# A minibinder against MinC

The binder covered a broad surface of MinC, the probable septum site-determining protein from Bacillota. Near the target's N-terminus it lay along a strand and a helix bearing arginines and phenylalanine, and toward the C-terminus it covered hydrophobic strands and their neighbouring loops. All structures and binding effects described here were computed, not measured.

Target sequence: MSKQTVEFKGNRDGVTIYCLDHAEFSDILSDLAKRLKKRAAFFGEAPVRIDVGQREITEAEKQALCDVIKQNSRLHLTAIQSAAERPPAVAAARRQGETDDLRLDGFKEGRAIVIKRTLRSGQYVRFPGHVIVLGDVNPGAEIVADGDIFVFGTLRGIAHAGVNGDRGASVVALRLAPTQLRIADIISRAPDDSELPEQPEYAYVSDLGIMIAAVTTKLGS

Starting binder: QEVDLDKAEDLYEKFSDLQKRLFLKIVNAIADNDLPALYEAMGEAVKKLDGEEMPLSEEEVALVLKGAMIFNGLLPEKYVNSPIFAVIVVLFAN

Modelled complex:
């Protein structure tokens, strides 16, 4: 087996590539290029720093490291440092996807149950938290949750979110076609002739009662 | 805590091509803050992974997910208490 020349570690500041002290610099460049190229889809756009270990590297060697990262990945090289140098005072770049909003993925924090199956007629789920169904919810099935309800399929049965009065709860489905929706104390029933939706939708409480909206980033921004 | 990205990468490579494609679709949708893409990718995974052999345990998938999030500039600690993290782990684990 070939000797390892670099180690990739990750933390809240991003990716650090440690160049191992025993490795020759030309081998580090070659191995890094091969590894980044082979798995380019897995290496996203994160900030990265390179720690060259005990080495003192030339400006030409620094440029070679920059070139390898740039040519073989979408990673953003932010620093090259040695073990003898003091760490940079602050991270050079902000990571993509960082926000103050608790709705980063449409999910709220809290306890959840994940049901990895379709719920069929006569089945009933009650959970003191969020309920997530990985499948359909057929007519005659019912979900009751203290929190939110998410159906990664078609919801045709009954869903009751926020059962203890949380009007901030939501019901989300890939195709939202329930026979009845309840959020907290508010009830809504589908018209008999409703068409099956063609897009993900969610239900929420407004001053006008339960409202249905398409899941979009445009409407939330 | 520091995440072993070498191990995360090695485990990710044990996924089938279908599993890799669906997994990265989901992570990229989170990184792009694209809720419609996230929900459609989740739904696709629910359908297409049904009955597939899943090579990794939940613990192993969790490490892969943390690694993928870090490589996409996300903070895993913001997600580990969110249902989305658990859902992705359940979808891709044996």
């Amino acid at each position: 087996m070939s000797k390892q020349t670099v180690e990739f570690k990750g933390n809240r500041d991003g990716v650090t590539i440690y160049c191992l002290d025993h490795a020759e610099f030309s081998d580090i460049l070659s191995d890094l290029a091969k590894r980044l190229k082979k798995r380019a889809a897995f290496f996203g756009e994160a900030p990265v720093r390179i720690d060259v270990g005990q080495r003192e590297i030339t400006e030409a060697e620094k440029q070679a490291l920059c070139d390898v990262i740039k040519q073989n990945s979408r990673l953003h090289l932010t620093a090259i440092q040695s073990a003898a140098e003091r760490p940079p005072a602050v991270a050079a770049a902000r990571r993509q996807g960082e926000t103050d909003d608790l709705r980063l993925d449409g999910f709220k924090e809290g306890r959840a149950i994940v049901i990895k199956r379709t719920l069929r007629s006569g089945q009933y789920v009650r959970f003191p938290g969020h309920v997530i169904v990985l499948g359909d919810v057929n007519p005659g099935a019912e979900i009751v949750a203290d929190g939110d309800i998410f159906v990664f399929g078609t919801l045709r049965g009954i869903a009751h979110a926020g059962v203890n009065g949380d009007r901030g709860a939501s019901v989300v489905a890939l195709r939202l076609a329930p026979t009845q929706l309840r959020i907290a104390d508010i009830i809504s029933r589908a018209p008999d002739d409703s068409e099956l939706p063609e897009q993900p939708e969610y239900a929420y409480v407004s001053d006008l009662g339960i409202m249905i909206a398409a899941v979009t980033t445009k409407l939330g921004s | 805590q520091e995440v072993d990205l070498d191990k995360a990468e090695d485990l990710y490579e044990k996924f089938s091509d279908l599993q890799k494609r669906l997994f990265l679709k989901i992570v990229n949708a989170i990184a792009d803050n694209d809720l419609p893409a996230l929900y459609e990718a989740m739904g696709e995974a629910v359908k297409k992974l049904d009955g597939e052999e899943m090579p990794l345990s939940e613990e192993e998938v969790a490490l892969v997910l943390k690694g993928a999030m870090i490589f996409n500039g996300l903070l895993p600690e913001k997600y580990v208490n969110s249902p989305i993290f658990a859902v992705i782990v359940v979808l891709f684990a044996n």

Each candidate was made from the incumbent, the best design up to that point, and compared with it.

## The N-terminal patch and nearby loops

The predicted effect of Leu75→Asn on binding was neutral. In the binder's loop after helix 4, leucine had rested against target Arg12 and Arg95, while asparagine kept only Arg12. A hydrophobic side chain seemed unnecessary among these charged neighbours, and the starting design remained the incumbent.

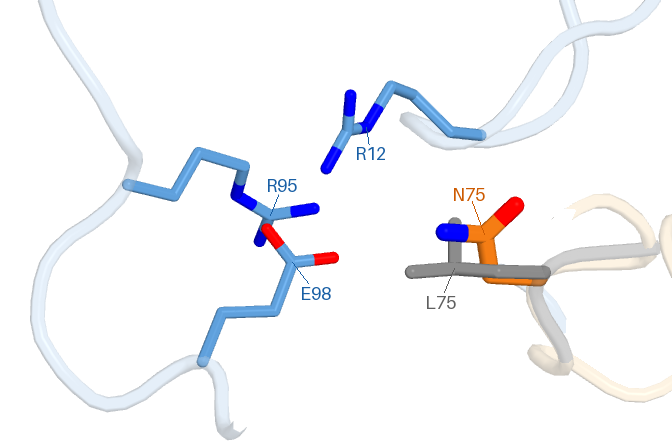
Leu75→Asn, with the old side chain in gray, the new in orange, and target Arg12, Arg95 and Glu98 in blue. Only one of the repeated predictions is pictured each time, with dashes for its possible hydrogen bonds; only those that persist from model to model count as bonds in the text.

Leu38→Arg with Gly67→Ile appeared to impair predicted binding severely. Binder Leu38 in helix 3 had grazed target Asp105, and Gly67 in helix 4 had grazed target Phe42. The candidate could not be placed reliably on the target. Burying a charge or crowding a glycine site might explain that, but neither change was tested alone.

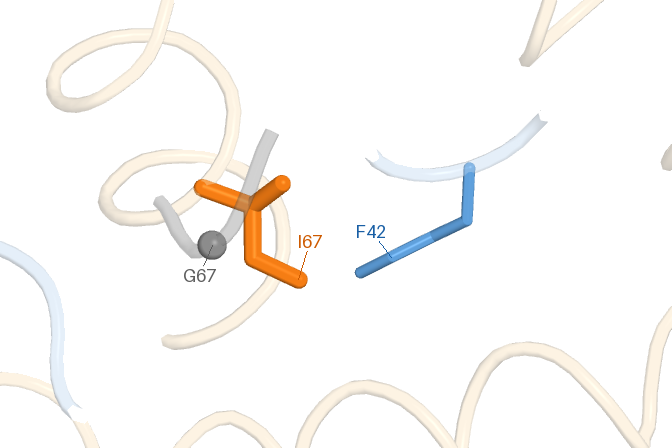
Gly67→Ile beside target Phe42.

The Leu5→Ile variant kept its predicted affinity. Both residues, in helix 1, formed a backbone hydrogen bond with target Phe8 and lay against Phe8, Lys9 and Gly10. Isoleucine, which branches closer to the backbone, no longer reached target Val15, apparently at little cost. Leucine was retained.

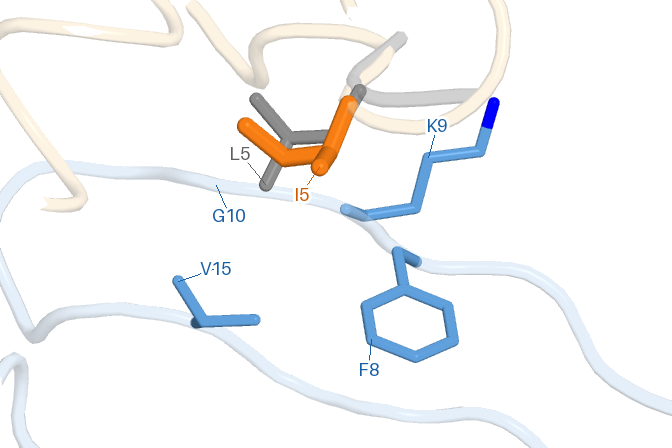
Leu5→Ile with target Phe8, Lys9, Gly10 and Val15.

## Helix 3 and the target's C-terminal tail

The computed effect of Pro36→Ala on binding was neutral. Near the start of helix 3, proline had leaned on target Val215 and Thr216. Alanine, whose backbone amide is free, made a backbone hydrogen bond with Thr216 instead, possibly offsetting the lost packing. The incumbent stood.

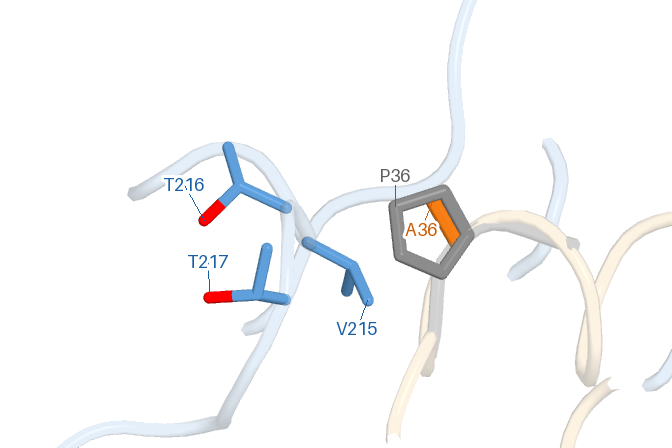
Pro36→Ala with target Val215, Thr216 and Thr217.

Leu35→Tyr with Glu40→Asp appeared to have no effect on modelled binding. In helix 3, tyrosine kept leucine's contact with target Asp105 and exchanged Gly106 for Leu104, Val215 and Thr216. The shorter aspartate lost glutamate's salt bridge to target Arg175 and only brushed Pro200. The changes may have cancelled or each mattered little, and neither was kept.

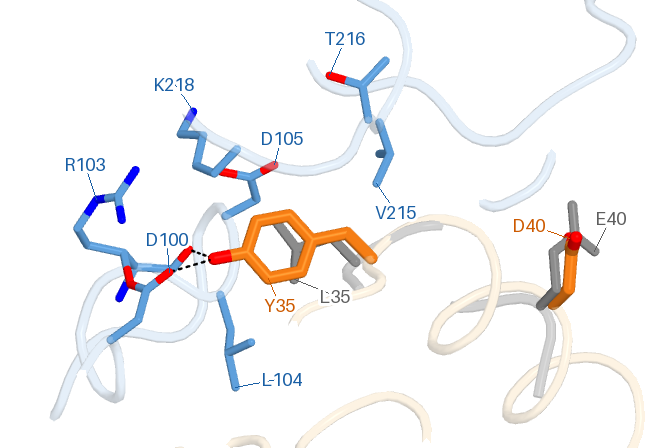
Leu35→Tyr and Glu40→Asp, with target residues including Leu104, Asp105, Val215 and Thr216.

## Around the target's Phe42 helix

The Leu24→Val variant held its predicted affinity. Leucine in helix 2 had touched target Ala41 and Phe42, whereas the smaller valine reached only Ala41. This particular contact with the aromatic ring therefore seemed dispensable. The incumbent was unchanged.

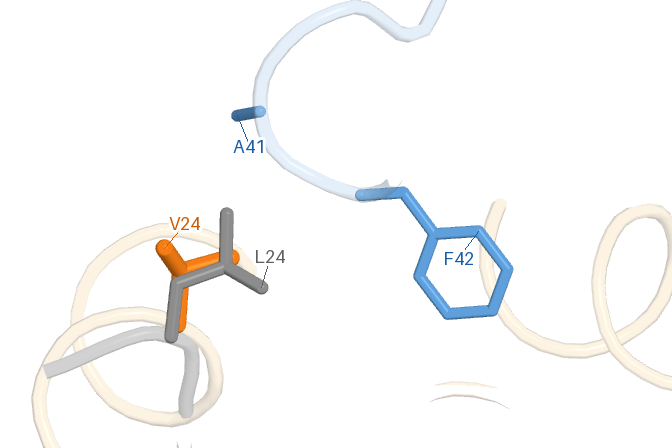
Leu24→Val beside target Ala41 and Phe42.

The predicted effect of Phe71→Ala on binding was positive, and this candidate became the incumbent. Phenylalanine in helix 4 had nestled against target Phe8, Val15, Phe42 and Phe43, with backbone hydrogen bonds to Gly44, Glu45 and Ala46. Alanine kept Phe42, Phe43 and the Gly44 bond, while binder Asn72 gained a hydrogen bond to the backbone of target Phe42. The large ring may have crowded the site, so that removing it let the helix settle more comfortably.

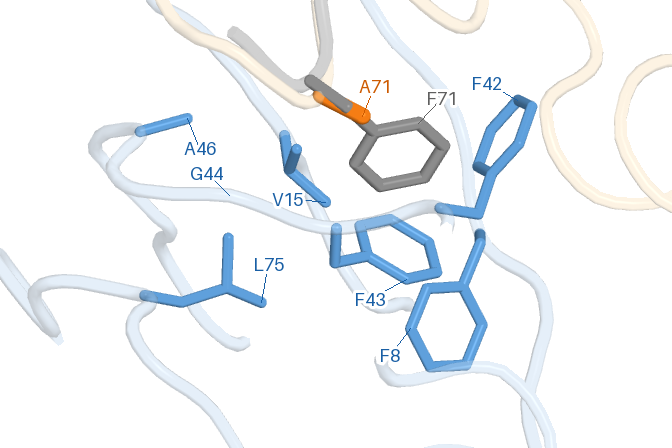
Phe71→Ala among target residues including Phe8, Val15, Phe42, Phe43 and Gly44.

Asp6→Met with Asn72→His appeared to impair predicted binding and was set aside. In helix 1, methionine touched target Gln4, Glu7, Phe8 and Arg35, but gave up aspartate's hydrogen bond to the Phe8 backbone and its salt bridge to Arg35. In helix 4, histidine lay against target Gly44 without asparagine's bond to Phe42. Added packing probably failed to repay the lost polar bonds, though neither change could be singled out.

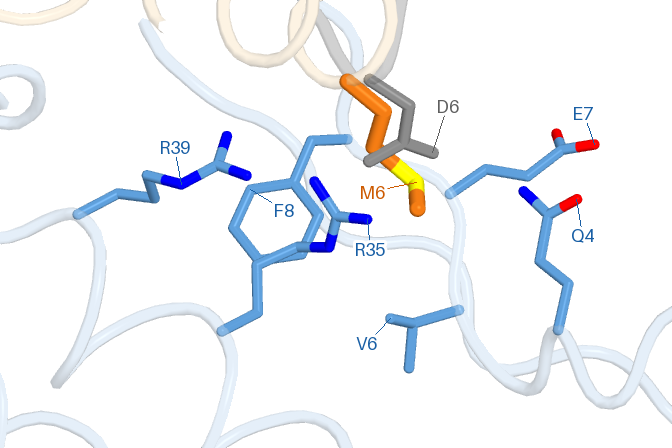
Asp6→Met with target residues including Gln4, Glu7, Phe8 and Arg35.

## The hydrophobic strands and flanking loops

The variant carrying Asn33→Met and Glu40→Arg kept its computed affinity. In the loop before helix 3, asparagine had skimmed target Leu104 and Thr217, while methionine met Leu219 through packing and a backbone hydrogen bond. Arginine touched target Pro200 as glutamate had, suggesting that charge mattered little there. The pair was not adopted.

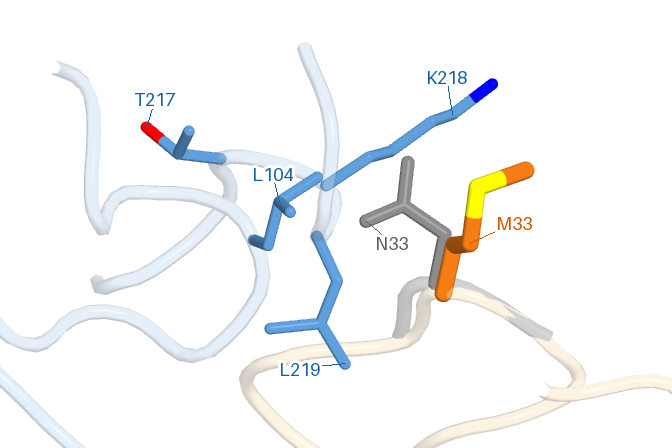
Asn33→Met with target Leu104, Thr217, Lys218 and Leu219.

The predicted effect of Val46→Ile with Gly73→Gln on binding was strongly negative. Isoleucine in helix 3 kept valine's contact with target Leu134 and added Phe152. Just after helix 4, glycine had made glancing contact with target Glu45, Ala46 and Arg95. Glutamine met target Pro47 instead, and binder Ala71 lost its hold on target Phe42 and Gly44. The turn may have needed glycine's small size or flexibility, but the paired change left this unproven.

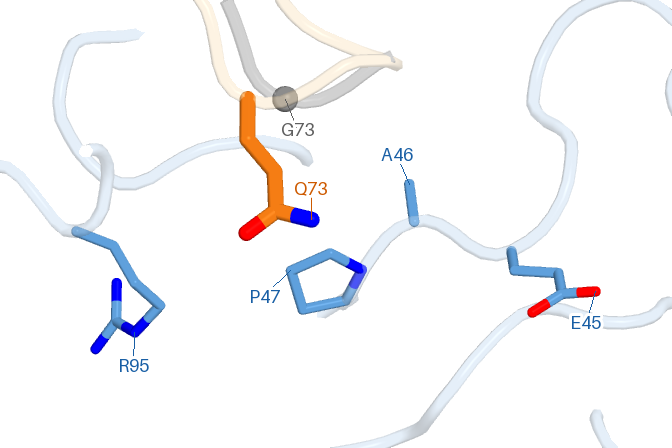
Gly73→Gln with target Glu45, Ala46, Pro47 and Arg95.

Gly43→Met appeared to weaken modelled binding, so glycine stayed. This helix 3 position had scarcely reached target Phe152 and Leu174. Methionine pressed against Leu174, while binder Pro83 traded target Phe107 for His130 and Phe150, and binder Glu40 left target Pro200. The added bulk probably shifted the binder across this surface, despite its suitably hydrophobic chemistry.

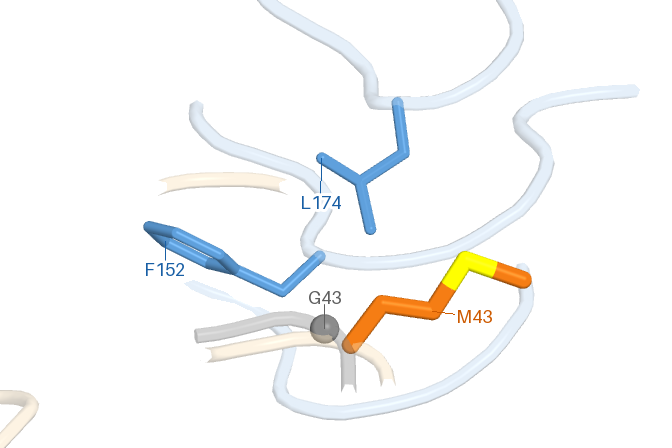
Gly43→Met beside target Phe152 and Leu174.

The variant with Glu40→Lys and Lys78→Tyr retained its predicted affinity and did not replace the incumbent. Lysine in helix 3 preserved the contact with target Pro200. In the loop after helix 4, tyrosine only grazed target Thr99, whose backbone had accepted a hydrogen bond from binder Lys78. That bond seemed to contribute little.

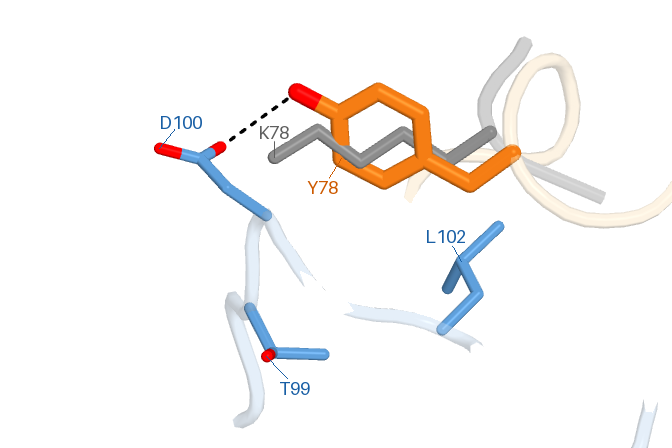
Lys78→Tyr with target Thr99, Asp100 and Leu102.

## Helices 1 and 3 across the two patches

The computed effect of Glu9→Tyr with Pro36→Leu on binding was positive, and both changes joined Phe71→Ala in the incumbent. In helix 1, glutamate had touched target Arg39, Phe42 and Phe43, forming a salt bridge with Arg39. Tyrosine lay against Arg39 and Phe42 and hydrogen-bonded to the backbone of target Lys38, a setting suited to an aromatic ring with a polar tip.

In helix 3, leucine replaced proline's packing against target Val215 and Thr216 with contacts to Pro200 and Thr217 and a backbone bond to Thr216. Alanine had made that bond without predicted benefit, so the new side chains were the likelier cause, in unknown shares.

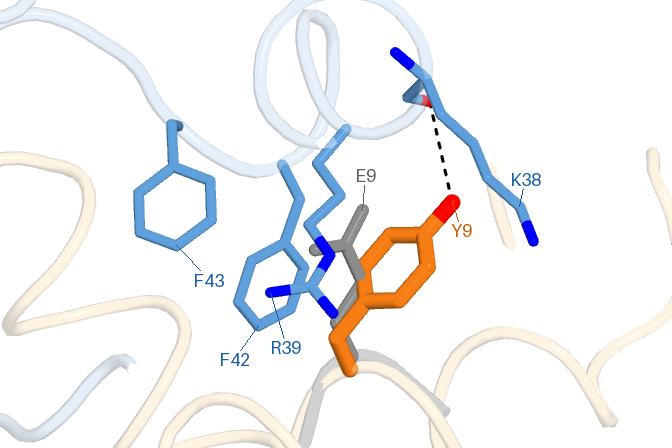
Glu9→Tyr with target Lys38, Arg39, Phe42 and Phe43.

## Helix 5 and the binder's loops

Val90→Arg appeared to leave predicted binding unchanged. Arginine in helix 5 preserved valine's backbone hydrogen bond to target Lys116, and also lay along Val114 and bonded to its backbone. The cost of ordering a long, charged side chain may have offset these additions. Valine was retained.

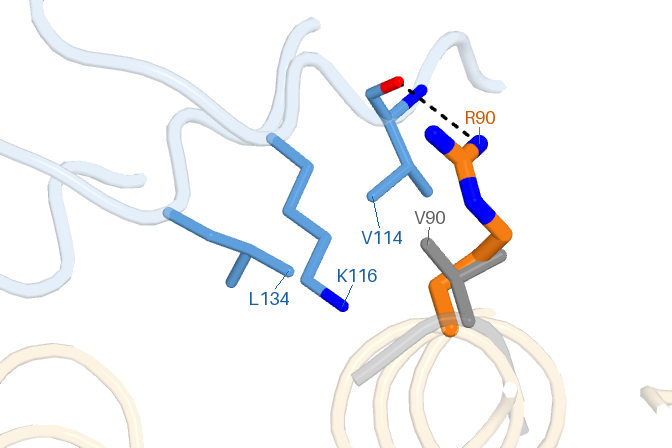
Val90→Arg with target Val114, Lys116 and Leu134.

The variant combining Asn33→Gly and Leu75→Asn kept its modelled affinity, and the incumbent stood. Glycine lost the contact with target Leu104 and only brushed Thr217, while the new asparagine stayed against target Arg12 as leucine had. Both loop positions again seemed permissive.

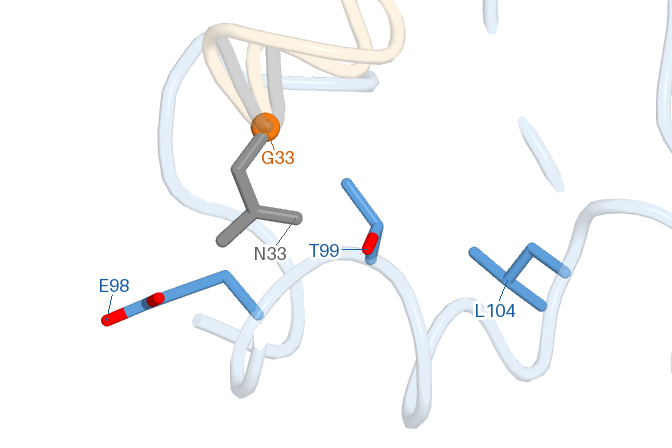
Asn33→Gly with target Glu98, Thr99 and Leu104.

## The whole interface

The best design carried Glu9→Tyr, Pro36→Leu and Phe71→Ala, and was predicted to bind far better than the starting binder.

Final sequence: QEVDLDKAYDLYEKFSDLQKRLFLKIVNAIADNDLLALYEAMGEAVKKLDGEEMPLSEEEVALVLKGAMIANGLLPEKYVNSPIFAVIVVLFAN

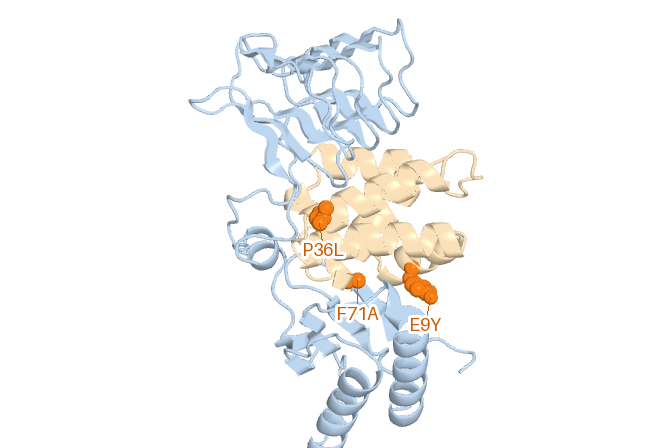
The final complex, with the target in pale blue, the binder in pale orange and side chains differing from the start as orange spheres.

At the target's N-terminal patch, the predictions favored a binder with leucine or isoleucine at position 5 and a small residue, alanine, at 71 against target Phe42 and Phe43. Binder Asp6 and Asn72 supplied hydrogen bonds to the target's backbone. Tyrosine at 9 and leucine at 36 were favored as a pair. Hydrophobic binder residues Tyr39, Met42, Val46, Pro83, Ile84 and Val87 covered the C-terminal patch, although none was varied alone. Binder positions 33, 40, 75 and 90 tolerated quite different side chains without predicted gain.

The predictions argued against methionine's bulk at binder Gly43 and against replacing Asp6 and Asn72 together. The largest predicted losses came from Leu38→Arg with Gly67→Ile and from Val46→Ile with Gly73→Gln. Every candidate that enlarged a glycine fared worse, suggesting that this target was best approached with small residues at those sites.